The target is ribosomal-protein-alanine acetyltransferase from Candidatus Avacidaminococcus intestinavium.

Target sequence: MGKTAKEGIATRELSASDLKVVQAIGQESFHDSWAVESWLAELNSSITKYIVLEQEGIIKGFAGFWLIAGEAQVTRVAVAKDERGKGLGKMLTEALVAAAWKEGAEAVTLEVRKSNLTAQTVYAKTGFTVSGVRPNYYEDNREDAIIMWLYR

Starting nanobody, numbered sequentially: DVQLVESGGGLVQPGGSLRLSCAASGRTSSIKLMGWFRQAPGKAREFVVAITWSGSSLDAVSLEGRFTISRDNAKNTVYLQINSLRPEDTAVYYCASRDSNLPLYLVLTGGYSYWGQGTLVTVSS

This is the structural model for those sequences.
């Protein structure tokens, strides 16, 4: 029996035409949503890679990284708030890691809130391991960040 | 609640080298990015180099690799090594830090949260 998570789901490069939806998802996910000119600069850089996850032509999430010295340093991973808990975060993370390997990365790294056990579980199931903690990292509540790495 | 203090500026001859320091104090564990900018007389402030929390660096391509950033976490200090100095490198050099992810545009244009007061580098024969 096939899983519904595969029906109509694809990932592709994020493009300028996606930015209205991507900004809306970012606004519900992060305190410091990026302006259009920041996004356009990001898409035009040679060190960045951004993808969207679509289900039946509707963008449900986005993610990206900076590739620096063989390391893909994840900038953002977001799934639309009303689409969380449906396995899309894991699929998006797997696609992001595959994109990093395709771009020649030797490792992928990210930060995640200590309290975000759901995201930490998704990353661990994707093969990330904890490598450290940044204490009092997040401005809003002084929460620690968990540092996770995945090596090729 | 991060304070940054630059040091190491001065007068140097063309072809020389300098090492600038930026000592951070306060809530330094929150710092995600640190960068160096410079402002020559009569010119806009421009990006020089940044170091990420993993220790990787982003450089301005136009500076031809003459500027190297490094970090000493035990001292909460970043360094800017400037080699093969030219008269056009004469500027006030500023250290800046940010405790969150920035889009690349803001990394390159100075969207940092905290700034030092600057240190003057003069390249003159």
């Amino acid at each position: 029996m096939g899983k519904t998570a595969k029906e109509g789901i694809a990932t592709r490069e994020l493009s300028a035409s996606d930015l209205k939806v991507v900004q809306a998802i970012g606004q519900e996910s992060f305190h410091d949503s990026w302006a259009v000119e920041s996004w356009l600069a990001e898409l035009n850089s040679s060190i960045t890679k951004y993808i969207v996850l679509e289900q039946e032509g509707i963008i449900k999430g986005f993610a990206g990284f900076w590739l620096i010295a063989g390391e893909a340093q994840v900038t953002r991973v977001a799934v639309a708030k009303d689409e969380r808990g449906k396995g899309l975060g894991k699929m998006l993370t797997e696609a992001l890691v595959a994109a990093a390997w395709k771009e020649g990365a030797e490792a992928v790294t990210l930060e995640v809130r200590k309290s975000n056990l759901t995201a930490q579980t998704v990353y661990a199931k994707t093969g990330f391991t904890v490598s450290g903690v940044r204490p009092n990292y997040y401005e809003d509540n002084r929460e620690d960040a968990i540092i996770m790495w995945l090596y090729r | 609640d991060v304070q940054l203090v630059e040091s190491g500026g001065g007068l140097v001859q063309p072809g020389g080298s300098l090492r600038l320091s930026c000592a951070a104090s306060g809530r330094t564990s929150s710092i995600k990015l640190m960068g160096w900018f410079r402002q020559a007389p009569g010119k806009a402030r421009e990006f020089v180099v940044a170091i990420t929390w993993s220790g990787s660096s982003l450089d301005a391509v136009s500076l031809e690799g003459r500027f190297t950033i490094s970090r000493d976490n035990a001292k909460n200090t970043v360094y800017l090594q400037i080699n093969s100095l030219r008269p056009e490198d004469t500027a006030v050099y500023y250290c800046a830090s940010r405790d969150s992810n920035l889009p690349l545009y803001l990394v390159l244009t100075g969207g940092y949260s905290y700034w030092g007061q600057g240190t003057l580098v003069t390249v003159s024969s």

All structures and binding effects described here are computed predictions rather than measurements.

Can you say whether L58N raises predicted binding?

Result: It doesn't; it lowers it sharply. The binder's Leu58, in CDR2, only grazes the target's Ile47 and Ile68, yet with asparagine there is no reliable docked structure. A polar amide may suit those greasy neighbors poorly. The starting design remains the parent.

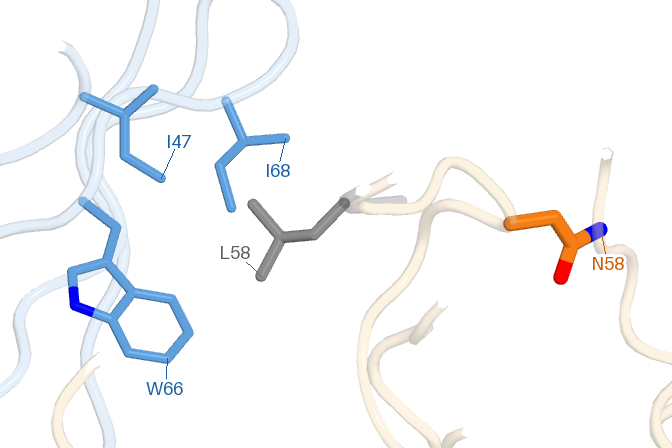
L58N laid onto the earlier design's pose near Ile47, Trp66 and Ile68, with the old side chain gray, the new one orange and target residues blue. Throughout, dashed lines are the polar contacts of just the one model drawn; the description keeps to bonds found in a majority of the models.

Does K32Y+D99S leave the target bound more firmly in the model?

Result: Yes, more firmly, and this design becomes the parent. In CDR1, Lys32 forms a salt bridge with the target's Glu111; tyrosine gives that up but rests against Arg134 as well as Tyr137. In CDR3, Asp99 sits beside the target's like-charged Glu139, whereas serine hydrogen-bonds to Glu139, Arg142 and the Tyr137 backbone. Relieving that repulsion plausibly helps, though neither replacement is tested alone.

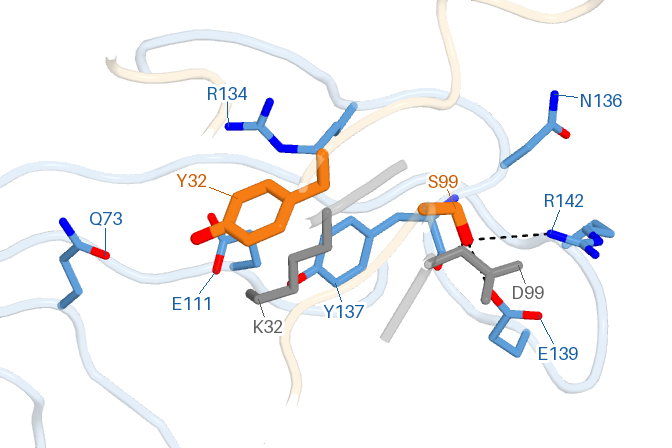
K32Y+D99S with the target's Glu111, Arg134, Tyr137, Glu139 and Arg142.

Is Y32I+T52S expected to render the binder less effective?

Result: Yes, much less effective. Isoleucine removes the ring lying against the target's Arg134 and Tyr137, while Thr52 in CDR2 has no stable contact to lose. The complex cannot be modelled with confidence, and the parent stays.

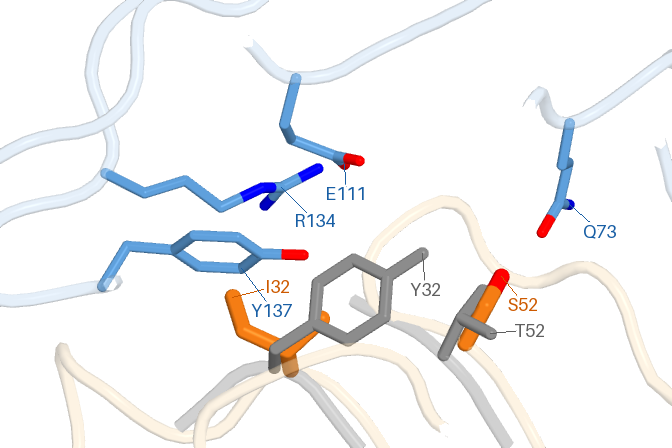
Y32I+T52S near the target's Gln73, Arg134 and Tyr137.

If you were choosing one to order, would you expect R27K+R98K to bind better or worse than the parent?

Result: Neither; predicted binding is about the same. The binder's Arg27 only brushes the target's Asn136, and lysine finds no lasting partner. Lys98 keeps its predecessor's contact with the target's Glu139 and adds a salt bridge, without evident benefit. Neither replacement is kept.

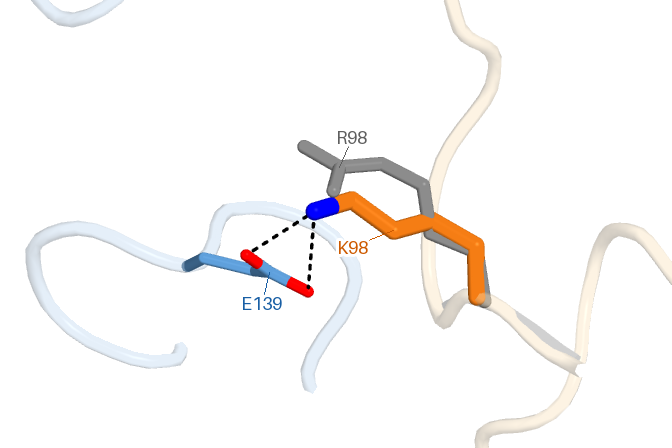
R98K beside the target's Glu139.

Does T52S alone make this a better binder in the model?

Result: No, it's no different, and Thr52 stays. Neither side chain touches the target consistently, so the methyl group seems dispensable here. This points to Ile32, or the combination, as the trouble in Y32I+T52S.

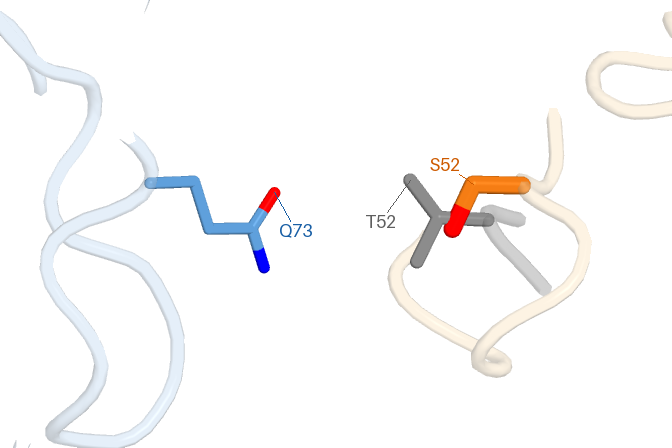
T52S near the target's Gln73.

Would you say Y32K+S100A+Y105F raises predicted binding?

Result: It doesn't; it lowers it. Lys32 regains its salt bridge to the target's Glu111 but leaves Arg134. Ala100 barely reaches the target's Tyr137, against which serine rested, and the binder's Ser99 loses its bond to that residue's backbone. Phe105 covers the same helical patch as tyrosine: Glu37, Ser38 and Ala41. A looser hold around Tyr137 may explain why the parent prevails.

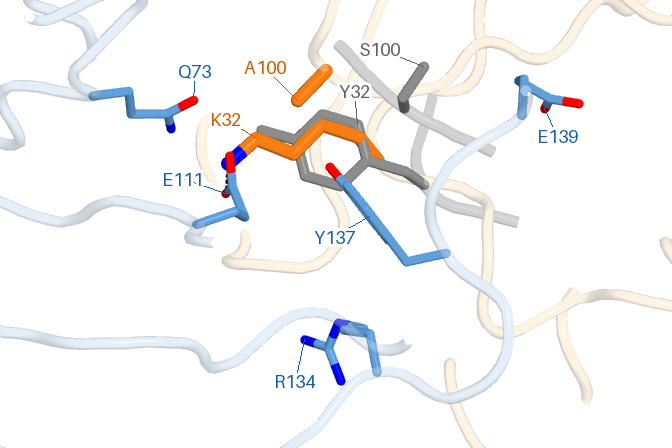
Y32K+S100A near the target's Glu111, Arg134 and Tyr137.

What do you think: is the target predicted to be held more firmly with R27N+S30V+S113Y?

Result: No, about as firmly, so the parent stands. Asn27 remains peripheral. Val30 cannot make serine's hydrogen bond to the target's Asn136, and Tyr113 trades a hydrogen bond to the target's Glu139 for packing. New contacts from the binder's Thr52 and Trp53 may offset these losses.

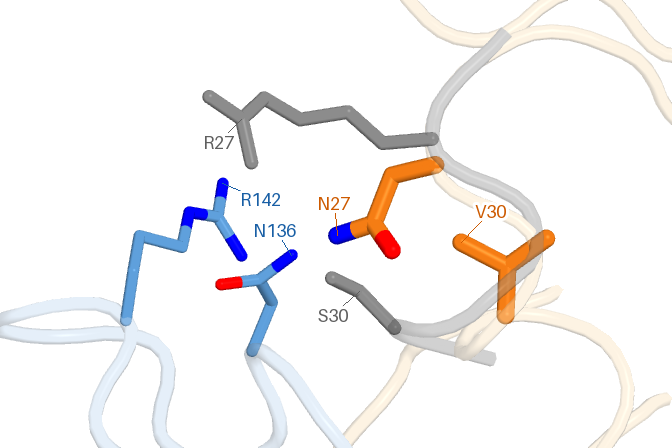
S30V and R27N near the target's Asn136 and Arg142, with the old binder laid onto the new pose.

Does Y32I+S56D+R98N render the modelled binder less effective?

Result: Yes, far less effective, and it is set aside. The binder's Ser56 hydrogen-bonds to the target's Glu71 and Gln73; aspartate keeps the Gln73 bond but puts a negative charge beside Glu71. Asn98 loses touch with the target's Glu139, while Ile32 retains tyrosine's neighbors. Repulsion is a likely contributor, though Ile32 is now common to both this drop and an earlier one.

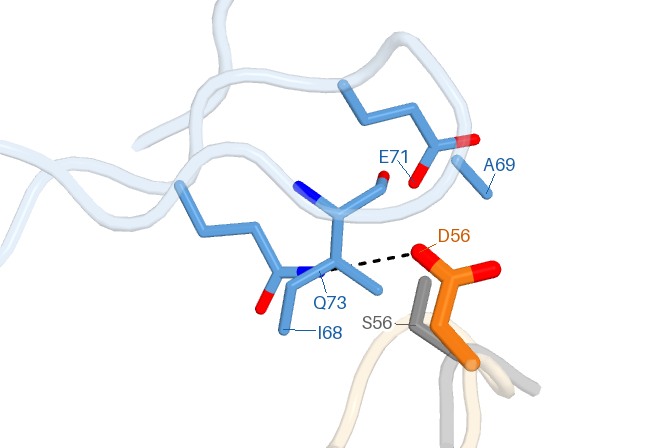
S56D beside the target's Ile68, Glu71 and Gln73.

Should R27I+L104Y be expected to bind better or worse than the parent?

Result: Worse; predicted binding drops steeply, and the parent is retained. Ile27 makes no regular contact. In CDR3, Tyr104 preserves leucine's backbone hydrogen bond to the target's Glu42 and adds packing on Ser45 and Ile47. These contacts don't explain the loss.

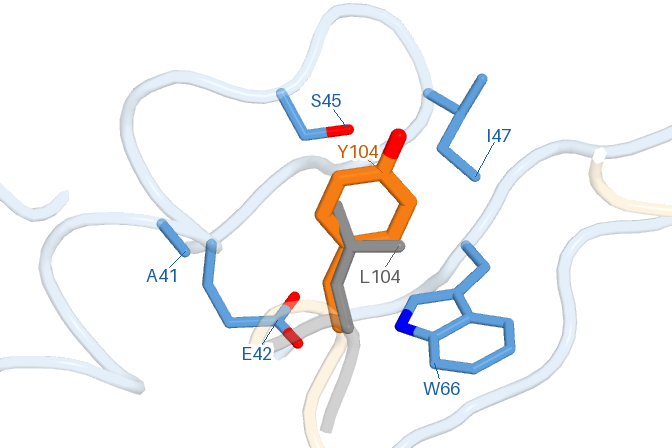
L104Y near the target's Glu42, Ser45 and Ile47.

Does S29T+Y32R make a better binder, as predicted?

Result: No, a worse one, so neither replacement survives. Thr29 sits more snugly on the target's Pro135 than serine does. Arg32 pairs with the target's Glu111 but leaves Arg134, and the binder's Arg98 slips off Glu139. Again, a salt bridge to Glu111 does not ensure a gain.

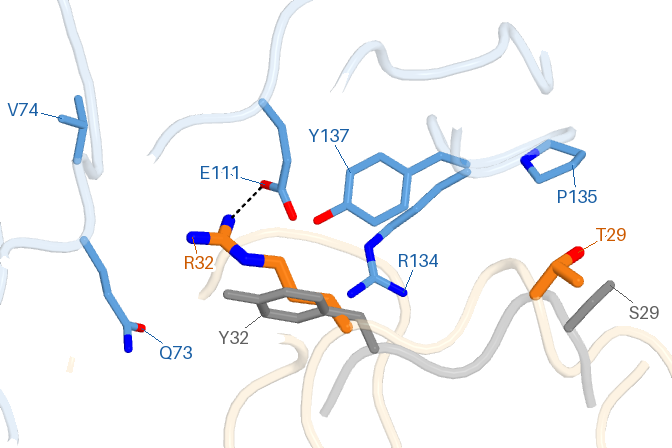
S29T+Y32R near the target's Glu111, Arg134, Pro135 and Tyr137.

Can you tell whether P103W raises computed binding?

Result: It doesn't; it lowers it greatly. The binder's Pro103 nestles against the target's Trp34 and Ser38, and with tryptophan no dependable pose emerges. In this parent, CDR3 may not accommodate both the added bulk and the loss of proline's rigidity. The parent is unchanged.

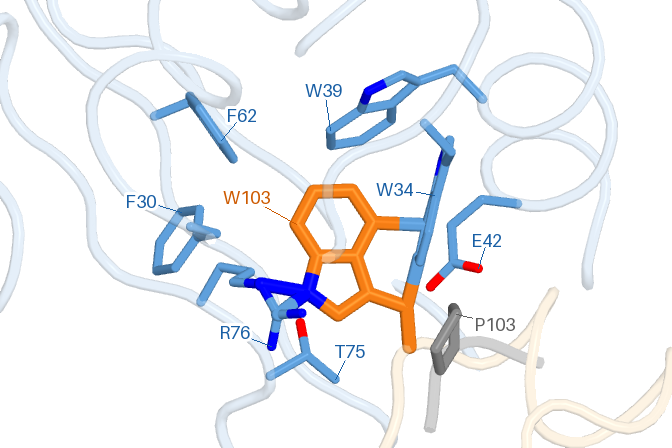
P103W near the target's Trp34, Trp39, Glu42 and Arg76.

Does S100A+N101D give a firmer predicted hold on the target?

Result: No, a less firm one, and the parent stays. Asp101 gains a salt bridge to the target's Arg76 but loses asparagine's backbone hydrogen bond to Tyr137, which Ala100 scarcely touches. Both designs containing Ala100 thus loosen their grip on Tyr137 and fare worse, although that replacement is never isolated.

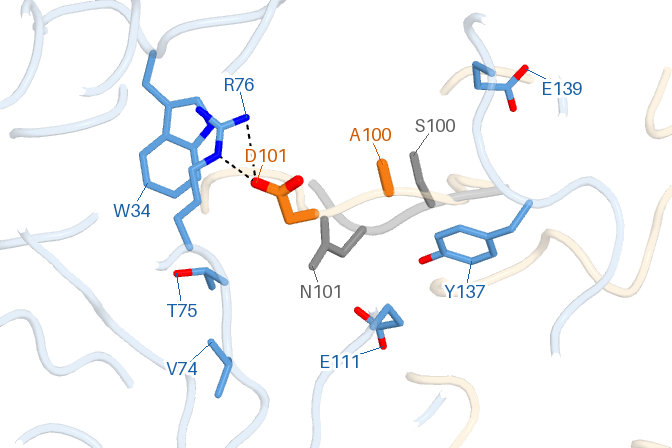
S100A+N101D near the target's Arg76 and Tyr137.

Is L58S+L102F predicted to render the binder less effective?

Result: Yes, much less effective, so it is dropped. Leu102 only skims the target's Trp66, whereas phenylalanine settles against Trp34, Thr75 and Arg76. Ser58 loses leucine's light touch on the target's Ile47. The pose shifts, and the binder's Ser56 and Ser99 lose hydrogen bonds. Either replacement could be responsible, but L58N already suggests that polarity at 58 is costly.

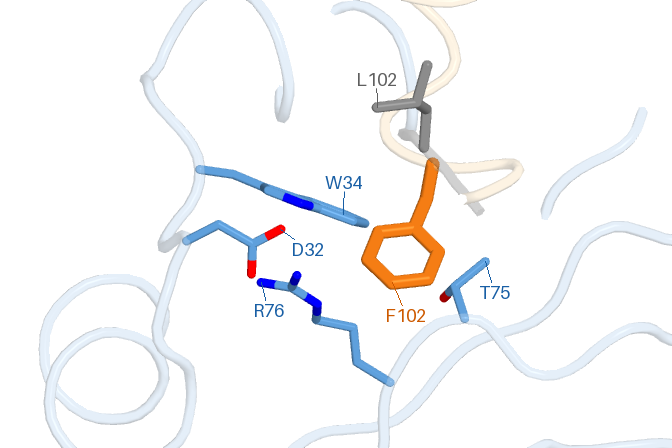
L102F near the target's Trp34, Thr75 and Arg76.

Weighing an order for S54P+S57T+P103W, would you expect better or worse binding than the parent's?

Result: Better; predicted binding improves, and this becomes the parent. Trp103 now hydrogen-bonds to the target's Asp32 and lies against Ser38, Trp39, Glu42 and Arg76. In CDR2, Pro54 packs against the target's Gln73 and Trp149, where serine made only glancing contact, and Thr57 stays marginal. The binder's Tyr32 leaves Arg134 and Tyr137, while its Arg27 gains a salt bridge to Glu139. Since P103W alone does badly, the CDR2 changes may permit a seating that fits the large ring.

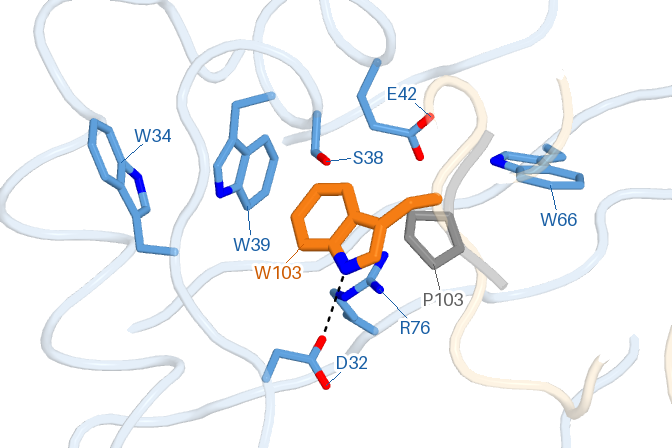
P103W among the target's Asp32, Ser38, Trp39, Glu42 and Arg76.

In the model, does S29Y+T52V+L106F make this a better binder?

Result: No, a far worse one, with no trustworthy pose. The parent's Ser29 hydrogen-bonds to the target's Arg134 and Pro135, a close fit that tyrosine could crowd. Valine lacks the hydroxyl with which Thr52 now bonds to the target's Gln73, and Phe106 enlarges a residue that hardly meets Ser38. The blame cannot be divided, and none is kept.

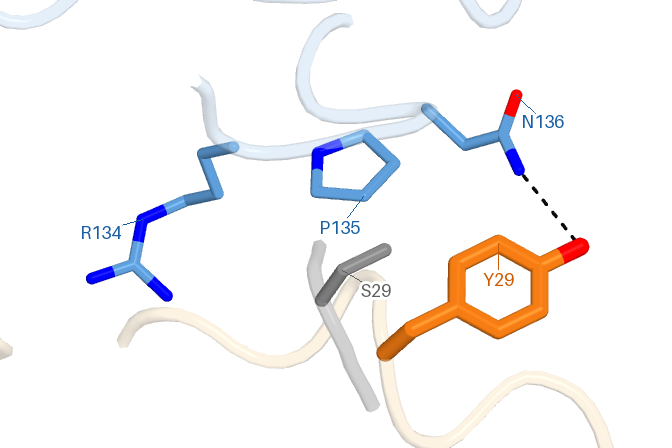
S29Y beside the target's Arg134, Pro135 and Asn136.

Would you say S30W+W53Y raises predicted binding?

Result: It doesn't; it lowers it severely, leaving no convincing complex. The binder's Ser30 rests on the target's Tyr137, where tryptophan may be too large. Tyrosine at 53 shrinks the ring that covers the target's Arg134 and Ile147. Either change could unseat the binder, and the parent carries on.

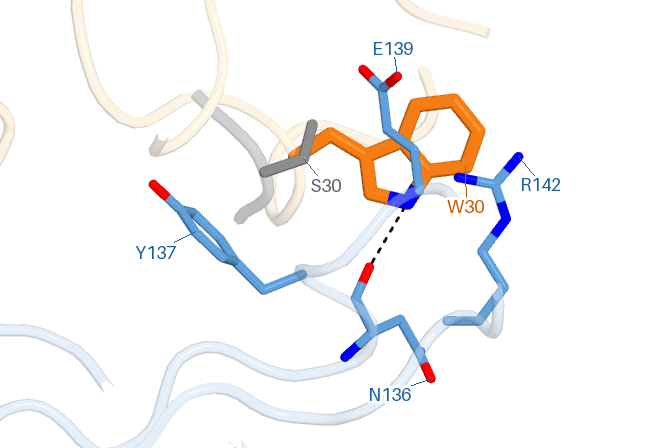
S30W near the target's Asn136, Tyr137 and Glu139.

Does Y32K alone leave the target bound more firmly in the model?

Result: Yes, more firmly, and it is kept. The parent's Tyr32 hydrogen-bonds to the target's Gln73; lysine instead lies along Tyr137, with no salt bridge to Glu111. The binder's Trp103 gains packing on the target's Asp32, though neighboring CDR3 contacts are lost. With tyrosine's earlier packing already gone, a flexible chain may fit better, so the preference here seems to depend on the surrounding residues.

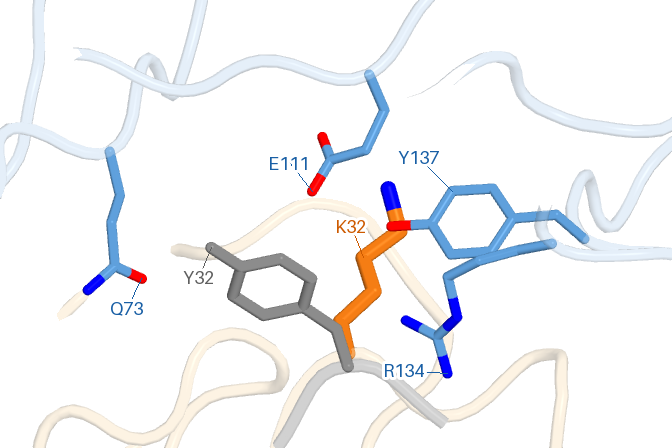
Y32K near the target's Gln73, Glu111, Arg134 and Tyr137.

This design is the best overall, predicted to bind far better than the start, with a confidently modelled interface. It carries D99S+S54P+S57T+P103W, and position 32 has returned to lysine.

Final sequence: DVQLVESGGGLVQPGGSLRLSCAASGRTSSIKLMGWFRQAPGKAREFVVAITWPGSTLDAVSLEGRFTISRDNAKNTVYLQINSLRPEDTAVYYCASRSSNLWLYLVLTGGYSYWGQGTLVTVSS

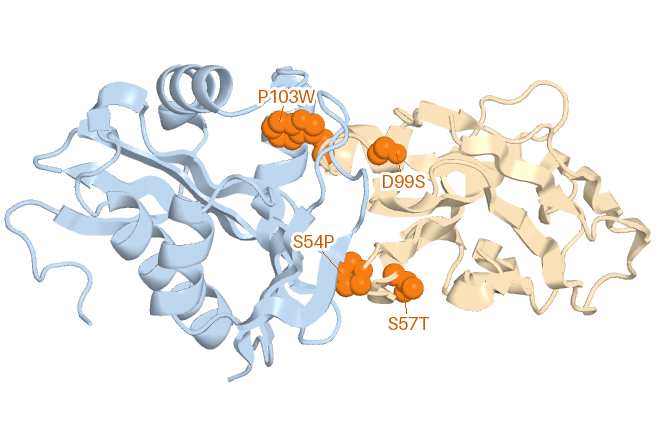
The final complex, with the target pale blue, the binder pale orange and side chains that differ from the start as orange spheres.

The predictions favor a binder whose CDR3 fills the area around the target's Asp32, Trp34, Trp39 and Arg76 with Trp103, but only in the company of the CDR2 replacements, of which Pro54 makes the clearer contact. Hydrophobic Leu58 and Leu104 cover the target's Ile47, Trp66 and Ile68, and Tyr105 lies on the neighboring helix. Small hydroxyl-bearing residues at binder positions 52 and 56 suit the target's Gln73. Along the target's stretch from Arg134 to Arg142, the favored binder offers Ser29 for hydrogen bonds, Trp53 and Lys32 for packing, and an uncharged Ser99.

The predictions argue against a polar residue at binder position 58 and, less certainly because those replacements come in groups, against acids facing the target's Glu71 or Glu139, isoleucine at 32, alanine at 100 and large rings at 29, 30, 102 or 104. An added salt bridge does not by itself signal better predicted binding, and a replacement is best judged together with the rest of the binder.